Scientist: The target is a DUF2118 domain-containing protein from Thermoprotei.

Target sequence: MGLTAKVREYLKDITNYYKGTTCYLVSTTSVETTLTVGNINSFEKVECIDIKNFISGGLLEKELVVCNERISKCILVLNGAKVDVVEVRGYEVLLHVDEALSVREGDVLAYIVTSKGELRKFKSVRSGYVILIEEVIDKPQGYMIYLADGEYVREVK

Starting binder: RRRERRRERREELIEMLEAALARSSDSPRISRRRRQLLAFLLSVAKNMDGDDFYMDEDVEEDLDELLASN

The predicted pose of the binder on its target:
Amino acid sequence: MGLTAKVREYLKDITNYYKGTTCYLVSTTSVETTLTVGNINSFEKVECIDIKNFISGGLLEKELVVCNERISKCILVLNGAKVDVVEVRGYEVLLHVDEALSVREGDVLAYIVTSKGELRKFKSVRSGYVILIEEVIDKPQGYMIYLADGEYVREVK
Amino acid sequence: RRRERRRERREELIEMLEAALARSSDSPRISRRRRQLLAFLLSVAKNMDGDDFYMDEDVEEDLDELLASN
């Protein structure tokens, strides 16, 4: 059974009453005996903000499941995914995206107000899946949006 | 002056947005995202100071669609 199928099976067996985003770290352990060679997958709930600690040199070094219960979507993000960070800042910002959503180049990520009172769309310059939205405290309503390369993403719910 | 005319236009926009937002609470067809956008635009219109309030043309198009469909 492949990893995507194992994740889907795991998610069927859990009940999540939380109305936000829940993140899981997927670990794979190889088991070798005289009779069999195989893999065991384990799922550990982690704080979604900790995902950024698994990114080194713009590449994701762990396998993750990101479930956004606000929109009833879950994605599996495979080890090795390129992760681009898009920073949206303004005097005020309204996000148009959420975790686990796919975006395409040109899609609106947010509406922003500049300090000069200009209301603008902020559009994505690349395609990918949103795996983390981090609030930036040094400006009100600023965000860092983490986009994972879609080739490494599997929709699991 | 021109400042007074801009203030009057802003007040008209606020009235249209308030009406659209009120209508959205009665309609199951208006998405959460559209309602959030209406509320955001209303907040910006009410709270932006000065003569420099400006909306990019493509945002104006979104607003026009929002108000027409609402």

Colleague: All structures and binding effects here are computed predictions, not laboratory measurements.

Scientist: In what direction, if any, do the binder mutations Arg33Asn/Asp58Val move binding?

Colleague: Downward, as predicted, leaving no reliable pose. Arg33 rests against target His96, and Asp58 forms a salt bridge with target Lys123. Shortening one and neutralizing the other may cost both contacts.

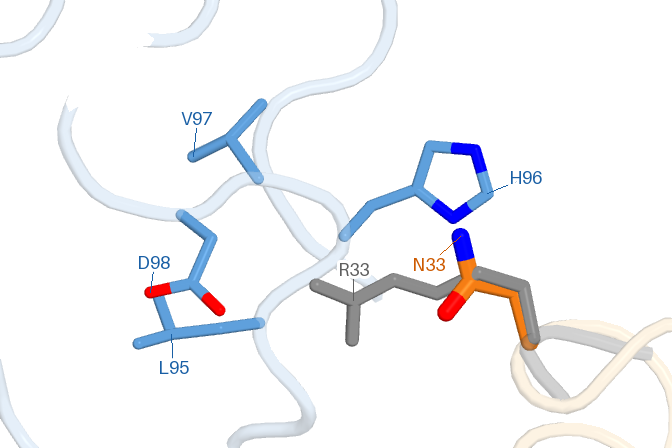
Arg33Asn near target His96, with the old side chain gray, the new one orange and target residues blue. Dashes in these pictures mark polar contacts in a single prediction; only those that persist from model to model count as bonds in the text.

Scientist: Rank Asp56His/Asp58Leu against the running best: which binds more strongly?

Colleague: The running best is predicted to. Its aspartates pair with target Arg120 and Lys123, so removing both charges may explain why the variant has no dependable placement.

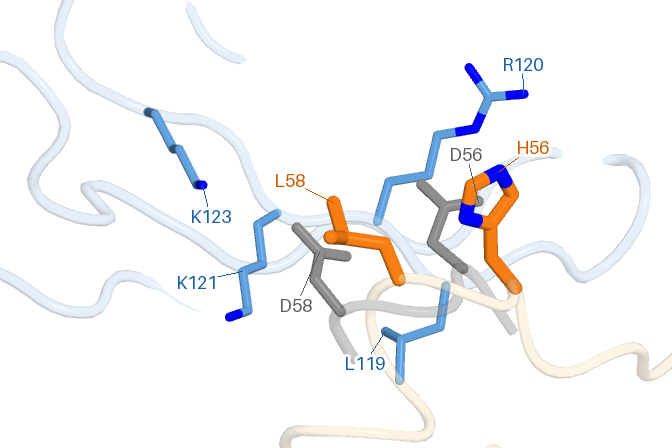
Asp56His/Asp58Leu beside target Arg120, Lys121 and Lys123.

Scientist: Does Ser43Thr/Val44Glu tend to improve or spoil binding?

Colleague: It tends to spoil predicted binding, and the pose becomes uncertain. Ser43 has no steady partner, but Val44 sits against target Val113, a nonpolar spot probably ill suited to glutamate.

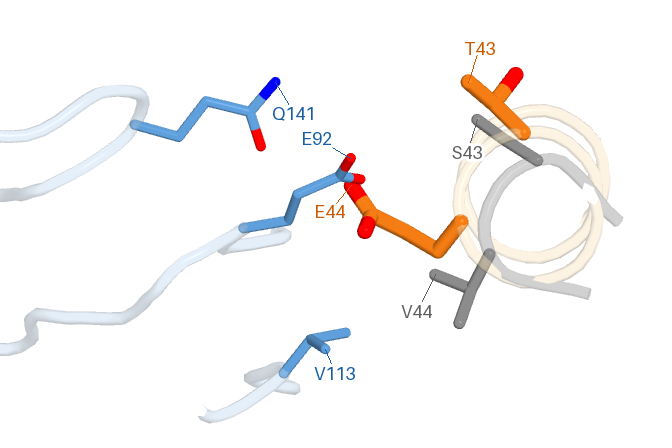
Ser43Thr/Val44Glu near target Glu92 and Val113.

Scientist: True or false: Asp58Pro/Asp62Thr favors binding.

Colleague: False; it is expected to disfavor binding, with no clear pose. Asp58's salt bridge is at stake, as are Asp62's hydrogen bond to target Tyr111 and bridge to target Lys121. Proline might also disturb the binder's third helix.

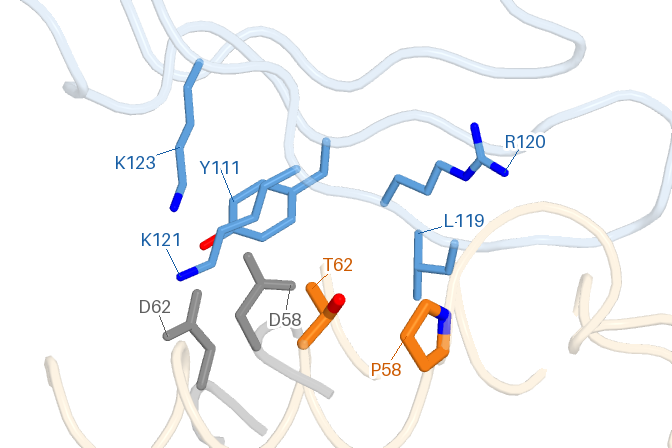
Asp58Pro/Asp62Thr beside target Tyr111, Lys121 and Lys123.

Scientist: Does Gln36Glu/Met48Ile impair binding?

Colleague: No; modelled binding is about the same, so the start remains the running best. Either residue at 36 only grazes target Leu94. Ile48 meets target Val113 and Gly117 more loosely than methionine, apparently at little cost.

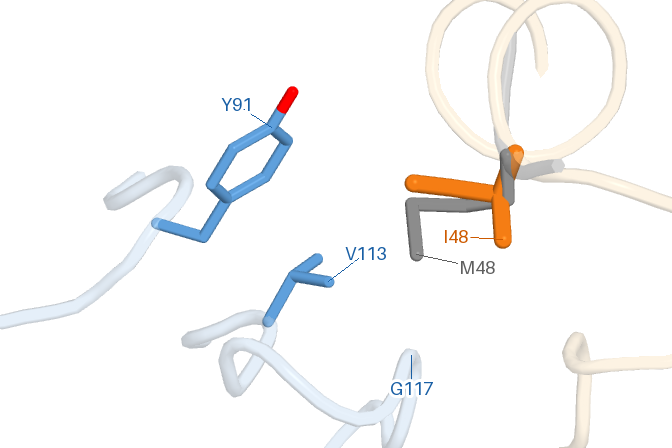
Met48Ile near target Tyr91, Val113 and Gly117.

Scientist: Which way, if any, does Leu37Phe/Ser43Ala move binding?

Colleague: Upward in the prediction, and both carry forward. Phe37 keeps leucine's contact with target Tyr111, while Ala43 gains target Val7 and Tyr10. Neighboring binder residues also engage that target helix, although Phe40 loses target Tyr111 and Leu119, and Asp58 loses its salt bridge. Added nonpolar packing may outweigh those losses, but neither mutation can be credited alone.

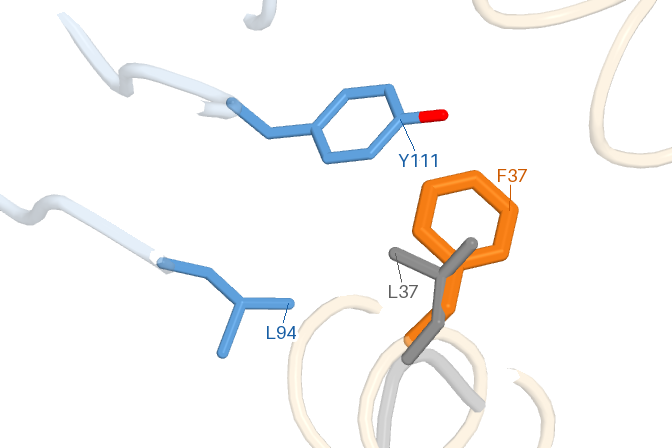
Leu37Phe beside target Leu94 and Tyr111.

Scientist: Which binds more strongly, Arg32Ala/Phe53Ser or the running best?

Colleague: The running best, by a wide predicted margin; the variant cannot be placed reliably. Arg32 only brushes the target around Ile14, and Phe53 skims target Gly117, so these contacts do not explain the drop.

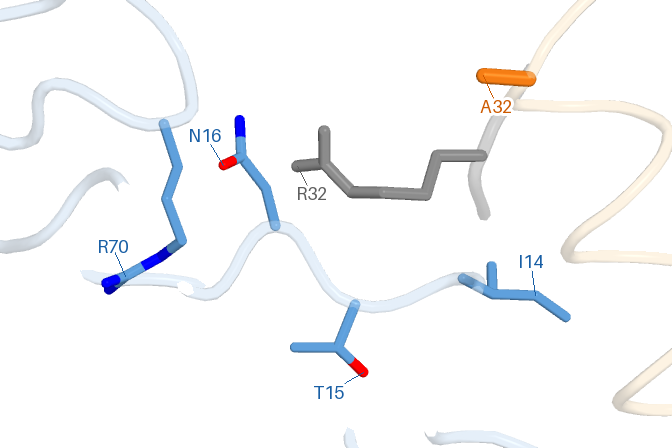
Arg32Ala near target Ile14, Thr15, Asn16 and Arg70.

Scientist: Is Ala43Trp/Phe53Tyr likely to improve or spoil binding?

Colleague: It badly spoils modelled binding, leaving no convincing pose. Alanine fits against target Val7 and Tyr10, where tryptophan is probably too bulky. The added hydroxyl at 53 may contribute too.

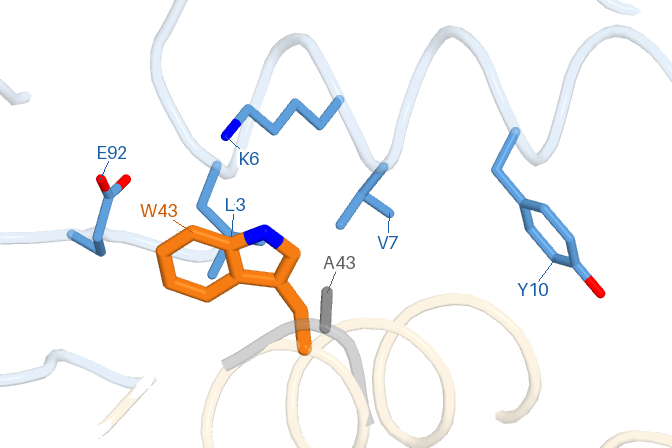
Ala43Trp among target Leu3, Lys6, Val7 and Tyr10.

Scientist: True or false: Arg33Tyr/Lys46Ala favors binding.

Colleague: False; computed binding weakens. Tyr33 barely reaches target His96, which arginine lies against, and Ala46 gives up lysine's contact with target Tyr10. Long, flexible side chains seem to suit these spots.

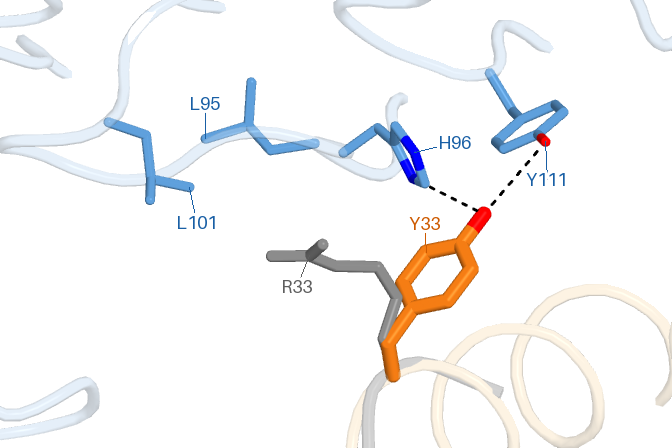
Arg33Tyr near target His96 and Leu101.

Scientist: Does Phe40Asn/Asp58Asn impair binding?

Colleague: Yes, predicted binding is severely impaired, with no trustworthy pose. Phe40 nestles among target Val7, Glu92, Val93, Leu94 and Val113, while Asp58 only leans on target Lys121. Swapping that central ring for a small polar group is the likelier cause.

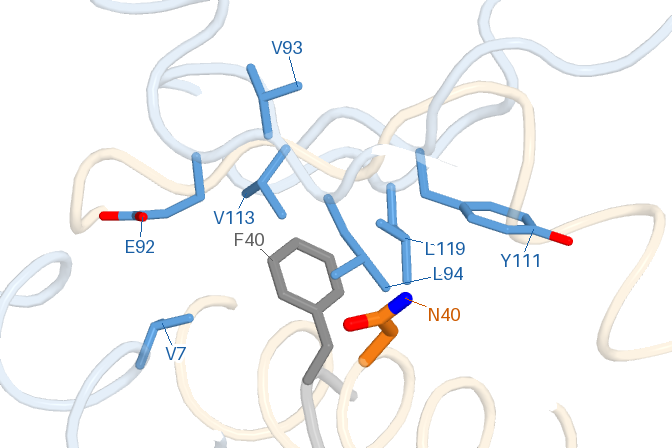
Phe40Asn among target Val7, Leu94 and Val113.

Scientist: In what direction, if any, does Asp56Ser/Asp58Glu move binding?

Colleague: Upward, by prediction, and both join the running best. Ser56 keeps the backbone hydrogen bond to target Leu119, adds another to that backbone, and removes a negative charge beside target Glu118. The longer Glu58 restores the bridge to target Lys123. Either change could help.

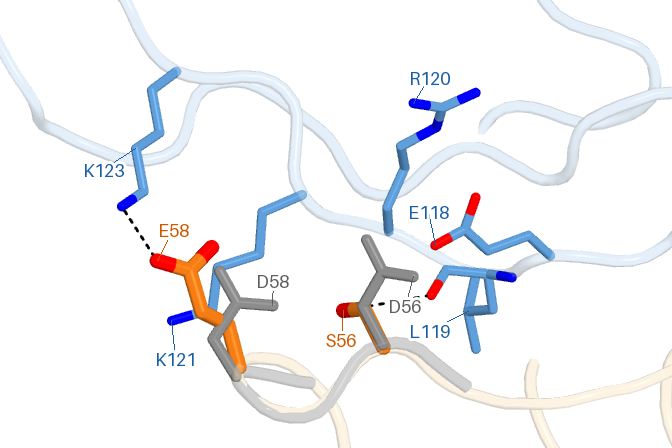
Asp56Ser/Asp58Glu beside target Glu118, Leu119 and Lys123.

Scientist: How does Asp52Leu/Glu58Trp rank against the running best?

Colleague: The running best is expected to bind far more strongly. Trp58 still lies against target Lys121 but loses the bridge to target Lys123, a plausible cost. Position 52 only skirts target Lys116 and Gly117 before and after.

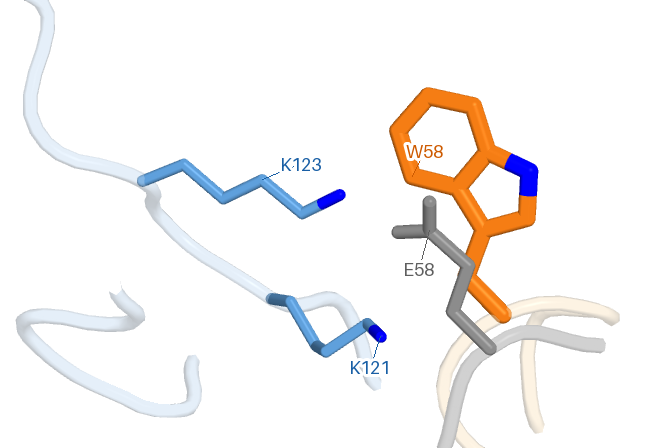
Glu58Trp beside target Lys121 and Lys123.

Scientist: Does Leu41Pro/Met48Ser tend to help or spoil binding?

Colleague: It spoils computed binding greatly, and the pose is unresolved. Leu41 covers target Leu119, and Met48 covers target Tyr91, Val113 and Gly117. Proline probably disrupts the binder's second helix, while serine offers little nonpolar surface.

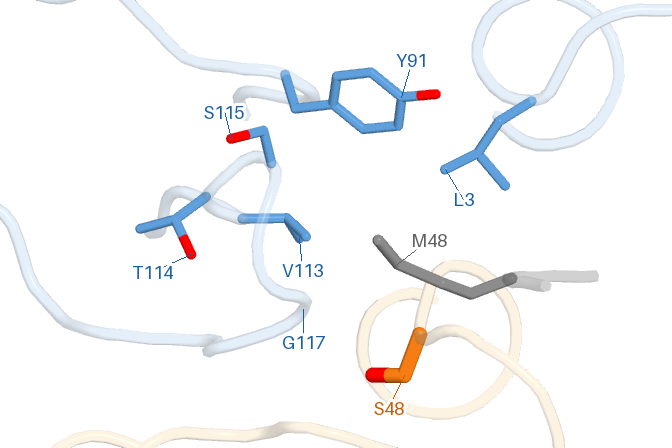
Met48Ser near target Tyr91, Val113 and Gly117.

Scientist: True or false: Arg35Val/Gln36Tyr favors binding.

Colleague: False; it strongly disfavors predicted binding. Both original residues touch target Ile14. Val35 meets target Tyr10 instead, while Tyr36 trades target Leu11 for Tyr17 and a hydrogen bond to Asp13. Binder Arg32, Arg33 and Leu42 lose contacts, suggesting that their helix sits less well.

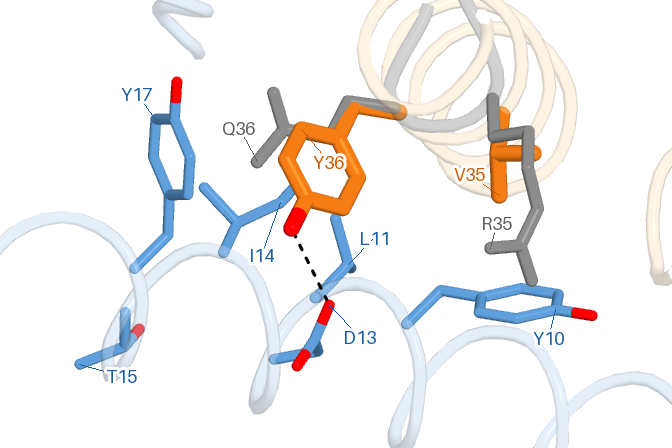
Arg35Val/Gln36Tyr near target Tyr10, Asp13, Ile14 and Tyr17.

Scientist: Does Phe53Gln/Glu58Asp impair binding?

Colleague: Yes, heavily in the prediction, leaving placement uncertain. The shorter aspartate may miss target Lys123. Phe53 only grazes target Gly117 and Leu119, yet every pair replacing it fares far worse, hinting that it supports the binder's loop.

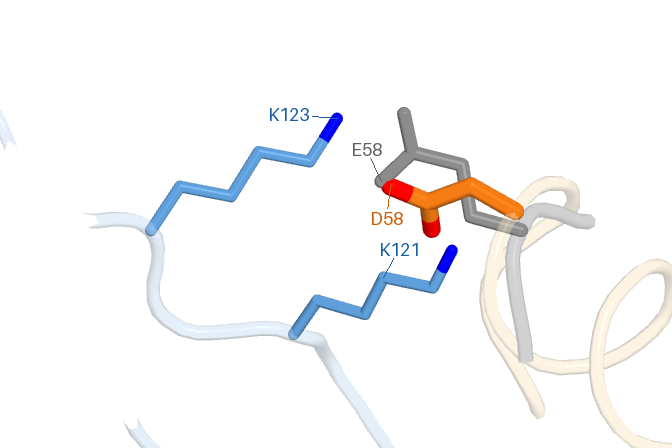
Glu58Asp beside target Lys121 and Lys123.

Scientist: Which way, if any, does Tyr54Arg/Met55Leu move binding?

Colleague: Upward, as modelled, and both are kept. Arg54 preserves the backbone hydrogen bonds to target Gly117 and Leu119, and Leu55 takes over methionine's contact with that leucine, though Ser56 loses its extra hydrogen bond. A positive charge against target Glu118 may help, but no salt bridge appears, so the cause is unclear.

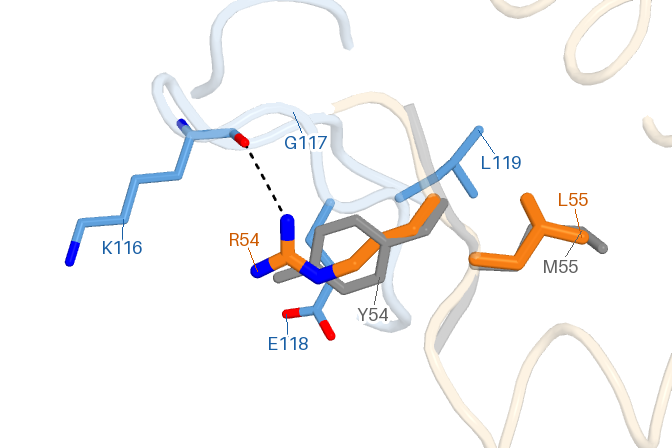
Tyr54Arg/Met55Leu beside target Gly117, Glu118 and Leu119.

Scientist: Which design is best overall?

Colleague: The one carrying Leu37Phe/Ser43Ala/Tyr54Arg/Met55Leu/Asp56Ser/Asp58Glu, predicted to bind far better than the start, with a confidently modelled interface.

Its sequence: RRRERRRERREELIEMLEAALARSSDSPRISRRRRQFLAFLLAVAKNMDGDDFRLSEEVEEDLDELLASN

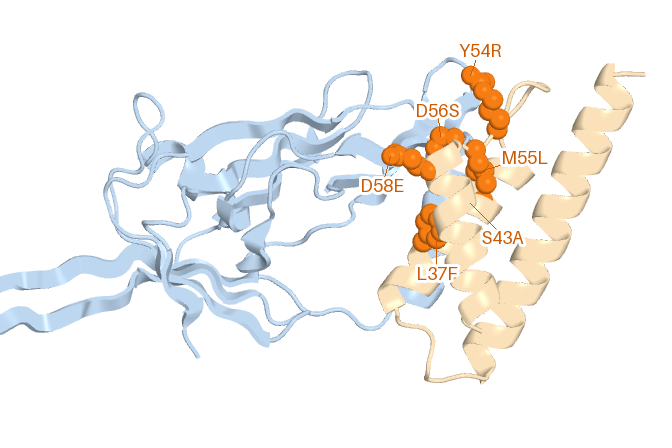
The final complex, with the target pale blue, the binder pale orange and side chains that differ from the start as orange spheres.

Scientist: What does this target want from a binder?

Colleague: The predictions favor a nonpolar helix face centered on binder Phe40, with Phe37 against target Tyr111, Leu41 against target Leu119, Val44 and nearby Met48 against target Val113, and a small Ala43 against target Val7 and Tyr10. The long Arg33 and Lys46 flank that face.

They also favor a loop that retains Phe53 and pairs its backbone with target Gly117 and Leu119, with arginine at 54 and neutral serine at 56 beside target Glu118. Beyond it, acidic Glu58 and Asp62 meet target Lys123 and Lys121.

They argue against polar residues at binder positions 40 and 44, bulk at 43, proline in the contacting helices and removing the acids at 58 and 62. Because the mutations come in pairs, each single-position preference remains an inference.